The target was the endoribonuclease YbeY from Bacillota, modelled with this sequence: MEITFFDEQDKIELTQQMKEAVKAALGAAERDAGVAACVNLLFTDDEGICALNREFRGIDSATDVLSFPAYELGELLEDSLDEIDAEYIDGRLFLGDIAVSLERAVRQAEEYGHGLVRETAFLALHGTLHLLGYDHMTEQDERQMTGKQRELLDSVSIGRDMDG

The starting binder was an antibody Fv with these heavy and light variable domains: VH: EVQLVQSGAEVKKPGSSVKVSCKASGYTFTRFIMSWVRQAPGQGLEWMGEINPAYGTTYYAQKFQGRVTITADESTSTAYMELSSLRSEDTAVYYCARRGGIRNPGLAYWGQGTLVTVSS VL: NFMLTQPHSVSESPGKTVTISCTRSSGKIIGYDVQWYQQRPGSAPTTVIYRANNRFSGVPDRFSGSIDSSSNSASLTISGLKTEDEADYYCQSYDSSLKSFVFGGGTKLTVL

The predicted pose of the binder on its target:
């Protein structure tokens, strides 16, 4: 998957190993979807993601990941992309934007007992699955999304020592 | 309208190769993965492999690794599947099938099938 | 790697409801998308259900899909059976370790 990276924080070092893990995870999601796609990925901190959550969701709190889909769920149906004015960048379908708080990623990596590299890839993948139309509004949808995340991370996490 | 039109039936001798074509129309060829599936007479469906025409990347089922080659020609919007070292058990109908896209990870559109008969 | 197991055949009368199961042999099925295909004799397969419970375009609402985590299975349910529903039905999932699609063995539905 083609990813445009933005780093708009200075609290946590964004390493090359973290970027490569994100590329691998999102590439697996792209293959699973069976298309050629691209996304914008913003790394921010708790303050930055709280501002985004307030501005676009009306929620005045920090979170770990936000997604901003370019398309509604109905537009993502198999016949609908050819019927809408979808945005293509260099022949790749633009899916939308993802924002990840690296401060939240560090705390969650420590809390869950994983490395930051794995947690960063997990959050970016979570945001990507939302752009691909996965949802967690129902218990079944949440189980499908969580299972898809685990499947895709396992497919690229053969070397489990990806801590950076 | 998405259409996948395959080449005609073939009769082959054991040990030879077959190359089946699949011409796509009604969509931008490079935007979707193309898979190949076969079905032996009276048997179930068997996935052989796929190509992403945007990258030229391929994946093959382990059973066919080393005997199958899947290619794509963007200029003609055509995918190809070549199976070498044919045996009588390779007698089957061979389908191309396009992935459904973002919301449908399955095989949404299928070609009409190409019967390949391997006989001595 | 895993297998998807389907009953070889099922039958039911017109107007009744049938359920076709698809059981995954290892790993949790809930973590994978499950597709269902219909194949009439002499024809290519067509998609009925994708991502466990979504009907493909043009599929009647009497077709539905579900997942049961406790039995590690997906199900295709067809209510109000019609004679035109007589076909072979295949489930399909993705094996991430092999990077391959896996089909169930198929179920022949007979409408008596």
């Amino acid at each position: 998957m083609e990813i445009t990276f933005f780093d708009e924080q200075d609290k946590i070092e964004l390493t090359q190993q973290m970027k490569e893990a994100v590329k691998a995870a999102l590439g697996a999601a792209e293959r699973d979807a069976g298309v050629a796609a691209c996304v914008n990925l913003l790394f921010t901190d708790d303050e930055g993601i709280c501002a985004l959550n307030r501005e676009f969701r009306g929620i005045d709190s920090a979170t770990d990941v936000l997604s901003f889909p370019a398309y509604e769920l109905g537009e993502l149906l198999e016949d609908s992309l050819d019927e809408i004015d979808a945005e293509y960048i260099d022949g790749r379908l633009f899916l939308g934007d993802i924002a990840v708080s690296l401060e939240r990623a560090v705390r969650q990596a420590e809390e869950y007992g994983h490395g930051l590299v794995r947690e960063t890839a997990f959050l970016a993948l979570h945001g990507t699955l939302h752009l691909l139309g996965y949802d967690h509004m129902t218990e079944q949808d949440e189980r499908q999304m969580t299972g898809k995340q685990r499947e895709l991370l396992d497919s690229v996490s053969i070397g489990r020592d990806m801590d950076g | 309208e998405v259409q996948l039109v395959q080449s005609g039936a073939e009769v082959k001798k054991p040990g030879s190769s077959v190359k089946v074509s699949c011409k796509a129309s009604g969509y931008t060829f490079t935007r979707f993965i193309m898979s190949w599936v076969r079905q032996a007479p009276g048997q179930g469906l068997e996935w052989m492999g796929e190509i992403n025409p945007a990258y030229g990347t391929t994946y093959y089922a382990q059973k066919f690794q080393g005997r199958v080659t899947i290619t794509a020609d963007e200029s003609t919007s055509t995918a190809y599947m070549e199976l070498s070292s044919l045996r009588s058990e390779d007698t089957a109908v061979y389908y191309c099938a396009r992935r459904g896209g973002i919301r449908n990870p399955g095989l949404a559109y299928w070609g009409q099938g190409t019967l390949v008969t391997v006989s001595s | 790697n895993f297998m998807l197991t389907q009953p070889h055949s099922v039958s039911e009368s017109p107007g009744k409801t049938v359920t076709i199961s698809c059981t995954r042999s290892s790993g949790k099925i809930i973590g994978y998308d499950v597709q269902w295909y219909q194949q009439r004799p002499g024809s290519a397969p067509t998609t009925v259900i994708y991502r466990a419970n979504n009907r493909f375009s043009g599929v009647p609402d009497r077709f539905s899909g579900s997942i049961d985590s406790s039995s590690n299975s997906a199900s295709l349910t067809i209510s109000g059976l019609k004679t035109e529903d007589e076909a072979d039905y295949y489930c399909q999932s993705y094996d991430s370790s092999l990077k391959s699609f896996v089909f169930g063995g198929g179920t022949k539905l007979t409408v008596l």

Residues are numbered sequentially along each chain, and the binder's are labelled heavy or light. All structures and outcomes were computed, and none was tested experimentally.

The site centred on a helix end and loop running from target Arg31 to Val35, contacted by all three heavy CDRs and CDR-L3. Beside it, CDR-H3 reached a hydrophobic patch formed by target Val35, Leu76, Leu93 and Leu132. The light chain also met target Tyr134 and a helix bearing Lys148 and Glu151. Each variant was made from the running best, initially the starting design, and ranked against it.

## Design 1: heavy 99 and 105

Combining heavy Arg99Lys and Pro105Ala in CDR-H3 greatly reduced predicted binding. Heavy Arg99 had hydrogen-bonded to the backbone of target Arg31 and Asp32 and rested against Gly34, while heavy Pro105 only grazed target Asp32. The variant could not be placed reliably. Lysine keeps the charge but lacks arginine's branched array of hydrogen-bond donors, a plausible cause that this pair did not isolate.

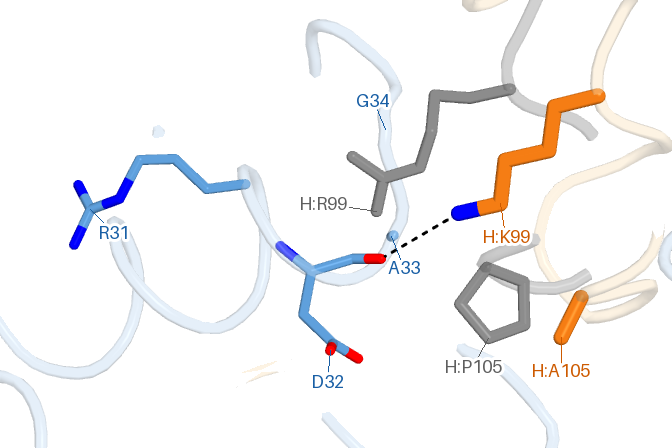
Heavy Arg99Lys and Pro105Ala are shown beside target Arg31 to Gly34, with old side chains gray, new ones orange and target residues blue. In every panel, a dashed line is a polar contact in that particular model; the text goes by what most predictions agree on, which may be fewer bonds.

## Design 2: heavy 99

Heavy Arg99Gln alone gave far lower predicted affinity, and no dependable pose emerged. Glutamine can donate hydrogen bonds, but it is shorter and neutral, so it probably could not replace arginine at the backbone carbonyls ending the target helix.

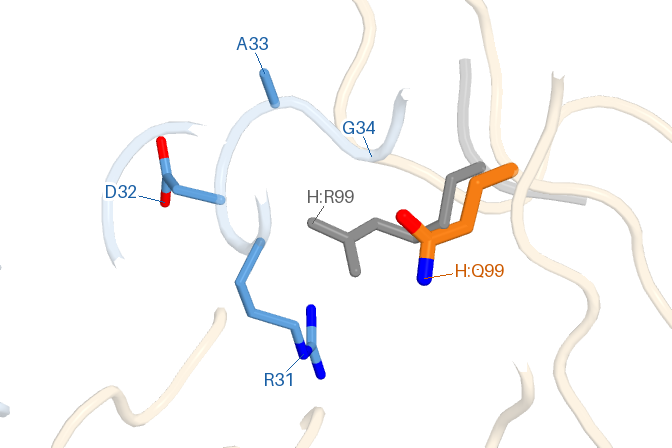
Heavy Arg99Gln is shown with target Arg31, Asp32, Ala33 and Gly34.

## Design 3: heavy 99

With heavy Arg99Asn, the binder severely underperformed in silico. Its placement was again uncertain. This still shorter amide supported the inference that the backbone of target Arg31 and Asp32 called for arginine's reach and charged head.

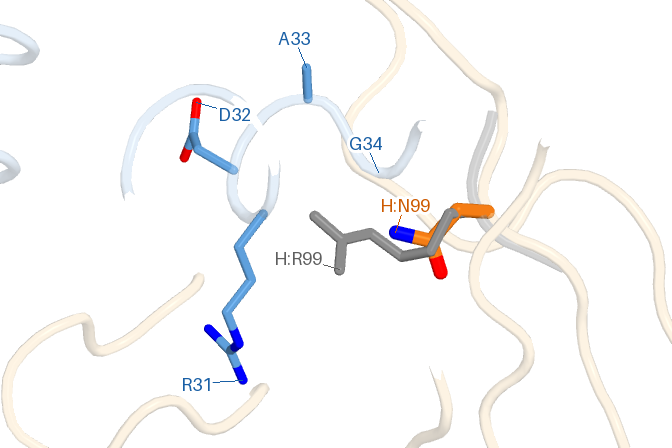
Heavy Arg99Asn appears alongside target Arg31 to Gly34.

## Design 4: heavy 33

Heavy Ile33Asp in CDR-H1 greatly improved predicted binding and became part of the running best. Isoleucine had lain against target Arg31 and Gly34. Aspartate no longer touched target Arg31 but kept the contact and backbone hydrogen bond with Gly34.

Elsewhere, heavy Arg31 traded a hydrogen bond to target Tyr88 for a salt bridge with target Asp82, which also bonded to the heavy Thr28 backbone. An acid may suit the surroundings of target Arg31 and heavy Arg99 better than a hydrophobic group, although it formed no salt bridge with the target.

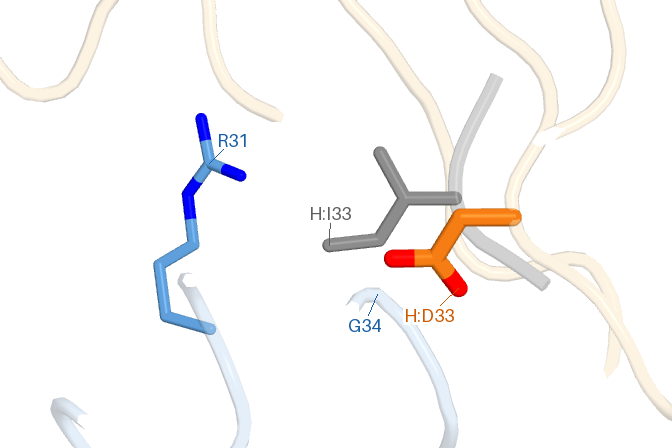
Heavy Ile33Asp is shown with target Arg31 and Gly34.

## Design 5: heavy 103 and 105

Heavy Arg103Leu with Pro105His, both in CDR-H3, sharply lowered predicted affinity. Heavy Arg103 had lain along target Leu73, Leu76 and Leu77. The binder adopted a different pose, with the new leucine against target Leu52, Phe56, Phe68 and Asp97, and heavy His105 making no lasting contact. A more hydrophobic loop may have favored another surface, but neither substitution was isolated.

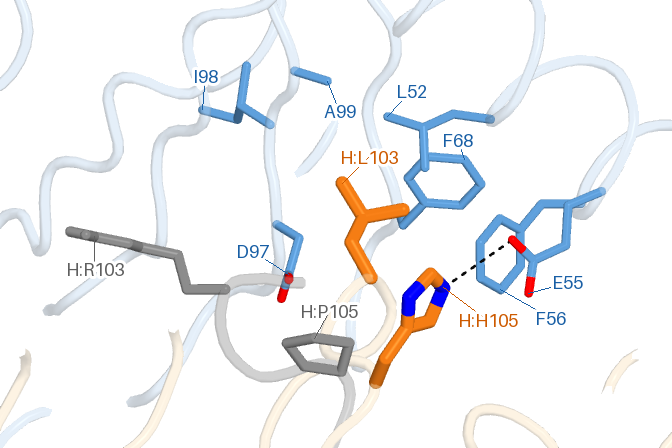
Heavy Arg103Leu and Pro105His are shown with target Leu52, Phe56, Phe68 and Asp97, the old binder laid onto the new pose.

## Design 6: heavy 33 and 103

Heavy Asp33Ile and Arg103Phe together strongly reduced predicted binding. Heavy Asp33 had contacted target Gly34, and heavy Arg103 the target leucines, but no trustworthy pose showed what replaced these contacts. Restoring isoleucine undid the gain of design 4, leaving the effect of phenylalanine unclear.

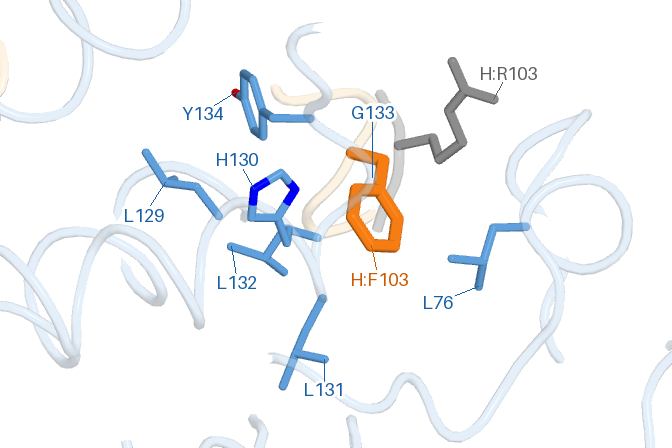
Heavy Arg103Phe is shown with target Leu76 and Leu129 to Tyr134, the variant laid onto the earlier pose.

## Design 7: heavy 101 and 102

The CDR-H3 pair heavy Gly101Ile and Ile102Leu left predicted binding essentially unchanged. In a shifted pose, heavy Ile101 settled against target Gly34 and Val35, where glycine had made little contact. Heavy Leu102 gained a backbone hydrogen bond with target Ala33 but lost Leu93, Leu95 and Leu132. The bonds to target Asp82 also disappeared, so gains and losses may have cancelled.

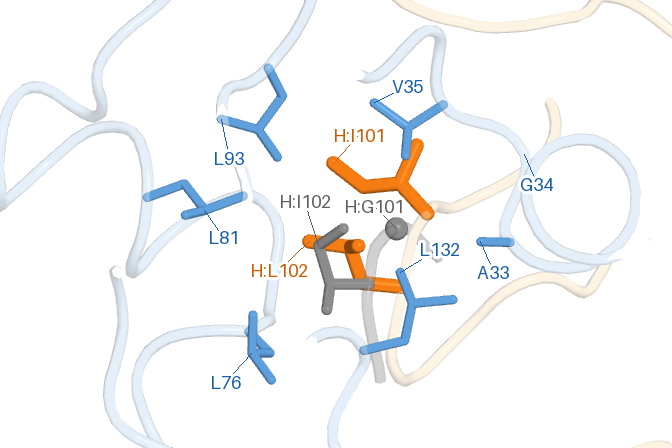
Heavy Gly101Ile and Ile102Leu appear with target Ala33 to Val35, Leu76, Leu81, Leu93 and Leu132.

## Design 8: light 51

Light Arg51Met in CDR-L2 lowered predicted affinity. Arginine had hydrogen-bonded to the backbone of target Gly133 and leaned on Tyr134, whereas methionine made no persistent contact. Its side chain cannot donate that bond, which probably cost the light chain an anchor.

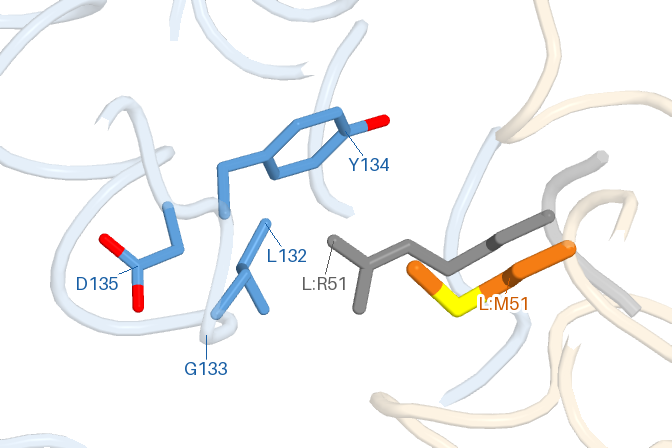
Light Arg51Met is shown beside target Leu132 to Asp135.

## Design 9: heavy 26 and light 30

With heavy Gly26Leu in CDR-H1 and light Ile30Asn in CDR-L1, predicted affinity stayed about level. Neither residue at heavy 26 engaged the target steadily. Light Asn30 exchanged packing against target Arg143 and Gln144 for a hydrogen bond to the Gln144 backbone, apparently an even trade on this polar helix.

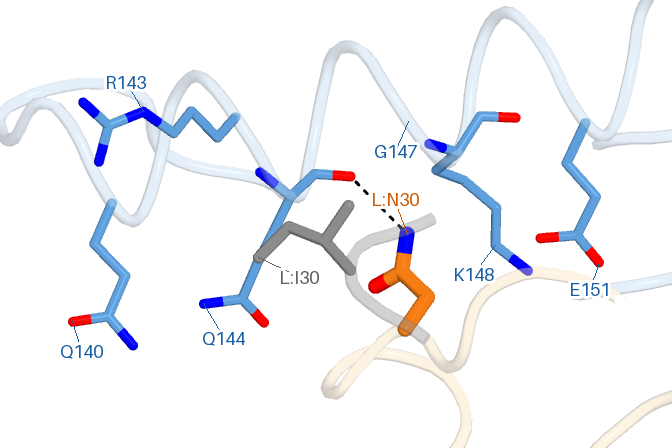
Light Ile30Asn is shown with target Arg143, Gln144, Gly147 and Lys148.

## Design 10: heavy 28 and 102

Heavy Thr28Ser in CDR-H1, paired with heavy Ile102Val, roughly matched the running best in silico. Serine lost threonine's hydrogen bonds to target Asp82. The smaller valine covered less of the hydrophobic patch, retaining target Leu76 and Leu132, while light Phe56 gained contact with target Glu78. The contacts did not explain why the losses cost so little.

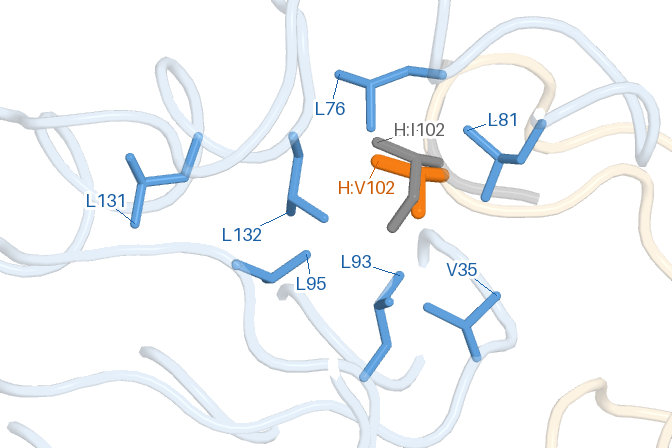
Heavy Ile102Val appears with target Val35, Leu76, Leu81, Leu93, Leu95 and Leu132.

## Design 11: heavy 27 and 104

Heavy Tyr27Arg in CDR-H1 and Asn104His in CDR-H3 made no clear difference to predicted binding. Tyrosine had only brushed target Asp82, and arginine likewise skimmed Asp82, Ile84 and Asp85 without forming a salt bridge. Heavy 104 had no stable target contact before or after, so both changes appeared peripheral.

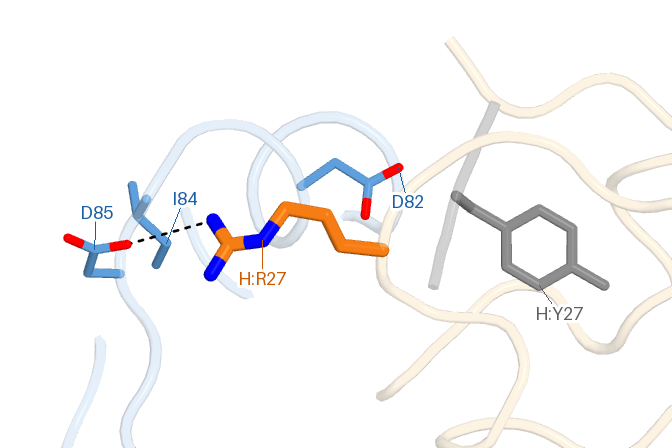
Heavy Tyr27Arg is shown with target Asp82, Ile84 and Asp85.

## Design 12: heavy 102 and 104

After heavy Ile102Leu and Asn104Arg, predicted affinity was much lower. Leucine retained target Val35, Leu81 and Leu132 but lost Leu76, Leu93 and Leu95. Heavy Arg104 took over the contact with target Leu77 from heavy Arg103. Since leucine was tolerated in design 7, the added arginine or the combination may have been responsible.

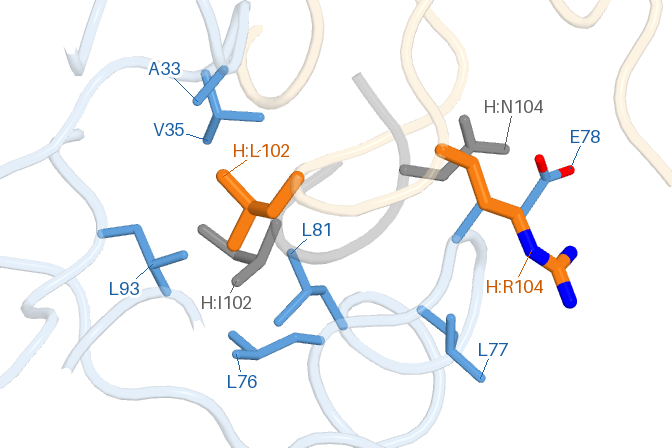
Heavy Ile102Leu and Asn104Arg are shown with target Val35, Leu76, Leu77, Leu81 and Leu93.

## Design 13: heavy 32 and light 94

Heavy Phe32Tyr in CDR-H1 with light Tyr94Phe in CDR-L3 outperformed design 4 in silico, and both were carried forward. The ring at heavy 32 went from resting on target Leu81 to faint contact with Asp79 and Asp82. Light 94 stayed against target Arg31 and Asp32 without its hydroxyl. These small changes gave no clear reason for the gain, and neither substitution could be credited alone.

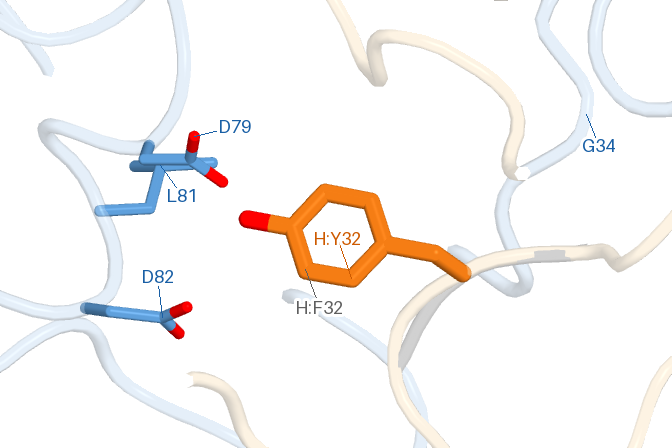
Heavy Phe32Tyr appears beside target Gly34, Asp79, Leu81 and Asp82.

## Design 14: heavy 54 and 55

Heavy Ala54Ser and Tyr55Gln in CDR-H2 gave higher predicted affinity and joined the running best. Serine added a hydrogen bond to the backbone of target Gly91, where alanine had made no steady contact. Glutamine preserved tyrosine's contacts with target Ala36 and Arg92 and its bond to the Asp90 backbone. Polar side chains plausibly suited this loop's exposed backbone, though the pair was not separated and new bonds also appeared from heavy Arg31 and light Tyr32.

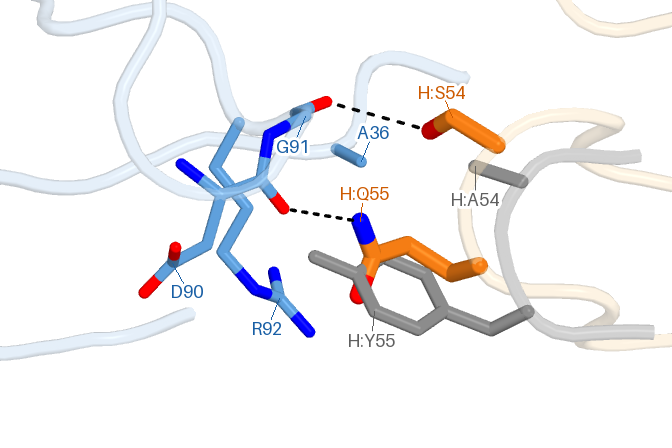
Heavy Ala54Ser and Tyr55Gln are shown with target Ala36, Asp90, Gly91 and Arg92.

## Design 15: light 32 and 94

Light Tyr32Met in CDR-L1, together with light Phe94Asp, left predicted binding about the same. Tyrosine had contacted target Tyr134, Gln144 and Met145 and bonded to the backbone of Asp135 and Asp141; methionine merely grazed Gln144. Light Asp94 replaced ring packing with a salt bridge to target Arg31, but sat near the like-charged target Asp32, and heavy Glu50 lost its own bridge to target Arg31. The new bridge may have helped offset the losses.

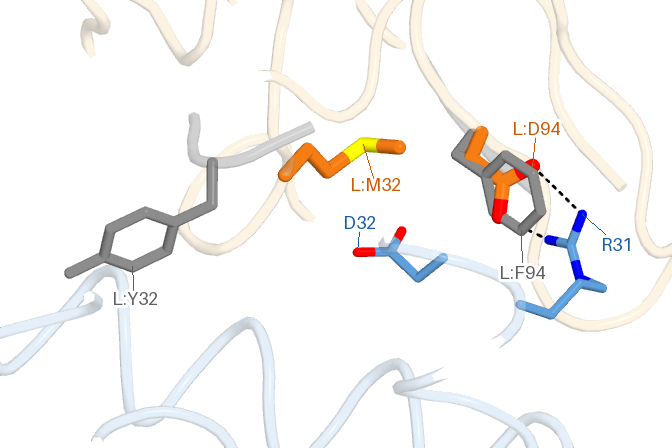
Light Tyr32Met and Phe94Asp are shown with target Arg31 and Asp32, the old binder laid onto the new pose.

## Design 16: light 29 and 99

Light Ile29His in CDR-L1 with Lys99Tyr in CDR-L3 underperformed by a wide margin in silico. Histidine lost a marginal contact with target Gln144, while tyrosine, like lysine, touched and hydrogen-bonded to target Arg31. The salt bridge between that arginine and heavy Glu50 disappeared. The bulky ring may have disturbed this pairing, or histidine may have altered CDR-L1.

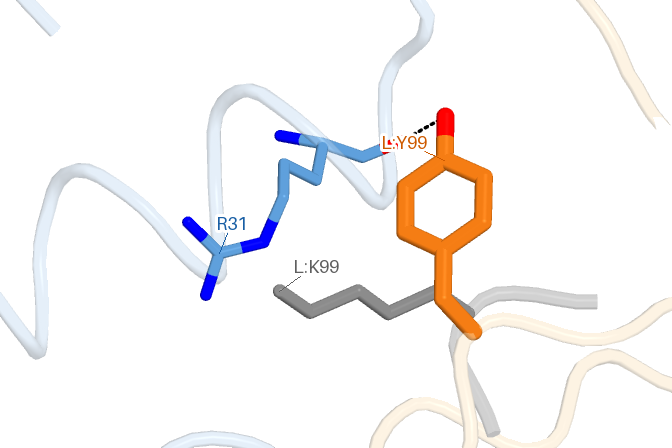
Light Lys99Tyr is shown next to target Arg31.

## Design 17: heavy 59

Heavy Tyr59Phe in CDR-H2 gave comparable predicted affinity and was not retained. Both rings lay against target Arg31, suggesting that the hydroxyl contributed little.

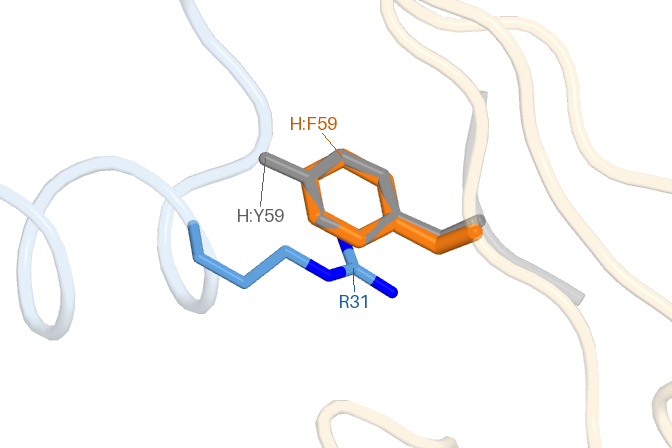
Heavy Tyr59Phe appears with target Arg31.

## Overall result

Design 14 remained the best, with far higher predicted affinity than the start and a confidently modelled interface. It carried heavy Phe32Tyr, Ile33Asp, Ala54Ser and Tyr55Gln, plus light Tyr94Phe.

Its sequence was: VH: EVQLVQSGAEVKKPGSSVKVSCKASGYTFTRYDMSWVRQAPGQGLEWMGEINPSQGTTYYAQKFQGRVTITADESTSTAYMELSSLRSEDTAVYYCARRGGIRNPGLAYWGQGTLVTVSS VL: NFMLTQPHSVSESPGKTVTISCTRSSGKIIGYDVQWYQQRPGSAPTTVIYRANNRFSGVPDRFSGSIDSSSNSASLTISGLKTEDEADYYCQSFDSSLKSFVFGGGTKLTVL

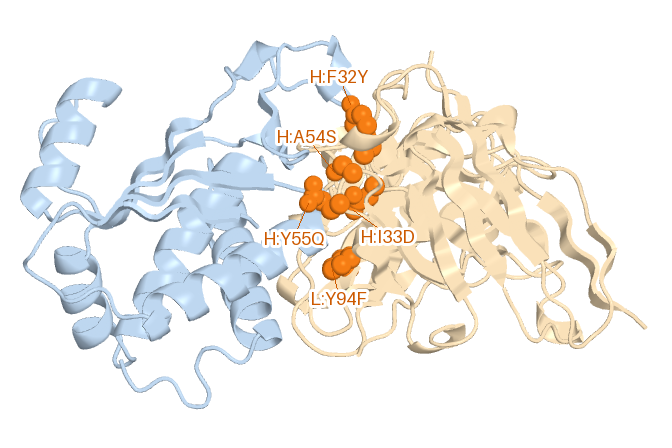
The final complex is shown with the target pale blue, the binder pale orange and side chains that differ from the start as orange spheres.

The predictions favored a binder that hydrogen-bonded to the target's exposed backbone: arginine at heavy 99 for target Arg31 and Asp32, arginine at light 51 for target Leu132 and Gly133, and serine with glutamine at heavy 54 and 55 for target Gly91 and Asp90. Aspartate in place of isoleucine at heavy 33, beside target Gly34, gave the largest gain.

The favored interface also surrounded target Arg31 with heavy Glu50, light Lys99, an aromatic ring at heavy 59 and light Phe94, the last introduced together with heavy Tyr32. A branched hydrophobic residue at heavy 102 covered the leucine patch, with valine tolerated and leucine giving mixed results.

The predictions argued against replacing heavy Arg99 or light Arg51 and against restoring heavy Ile33. Hydrophobic residues at heavy 103, arginine at heavy 104, replacements for heavy Pro105, and light His29 with Tyr99 were also disfavored, though each was tested only as part of a pair.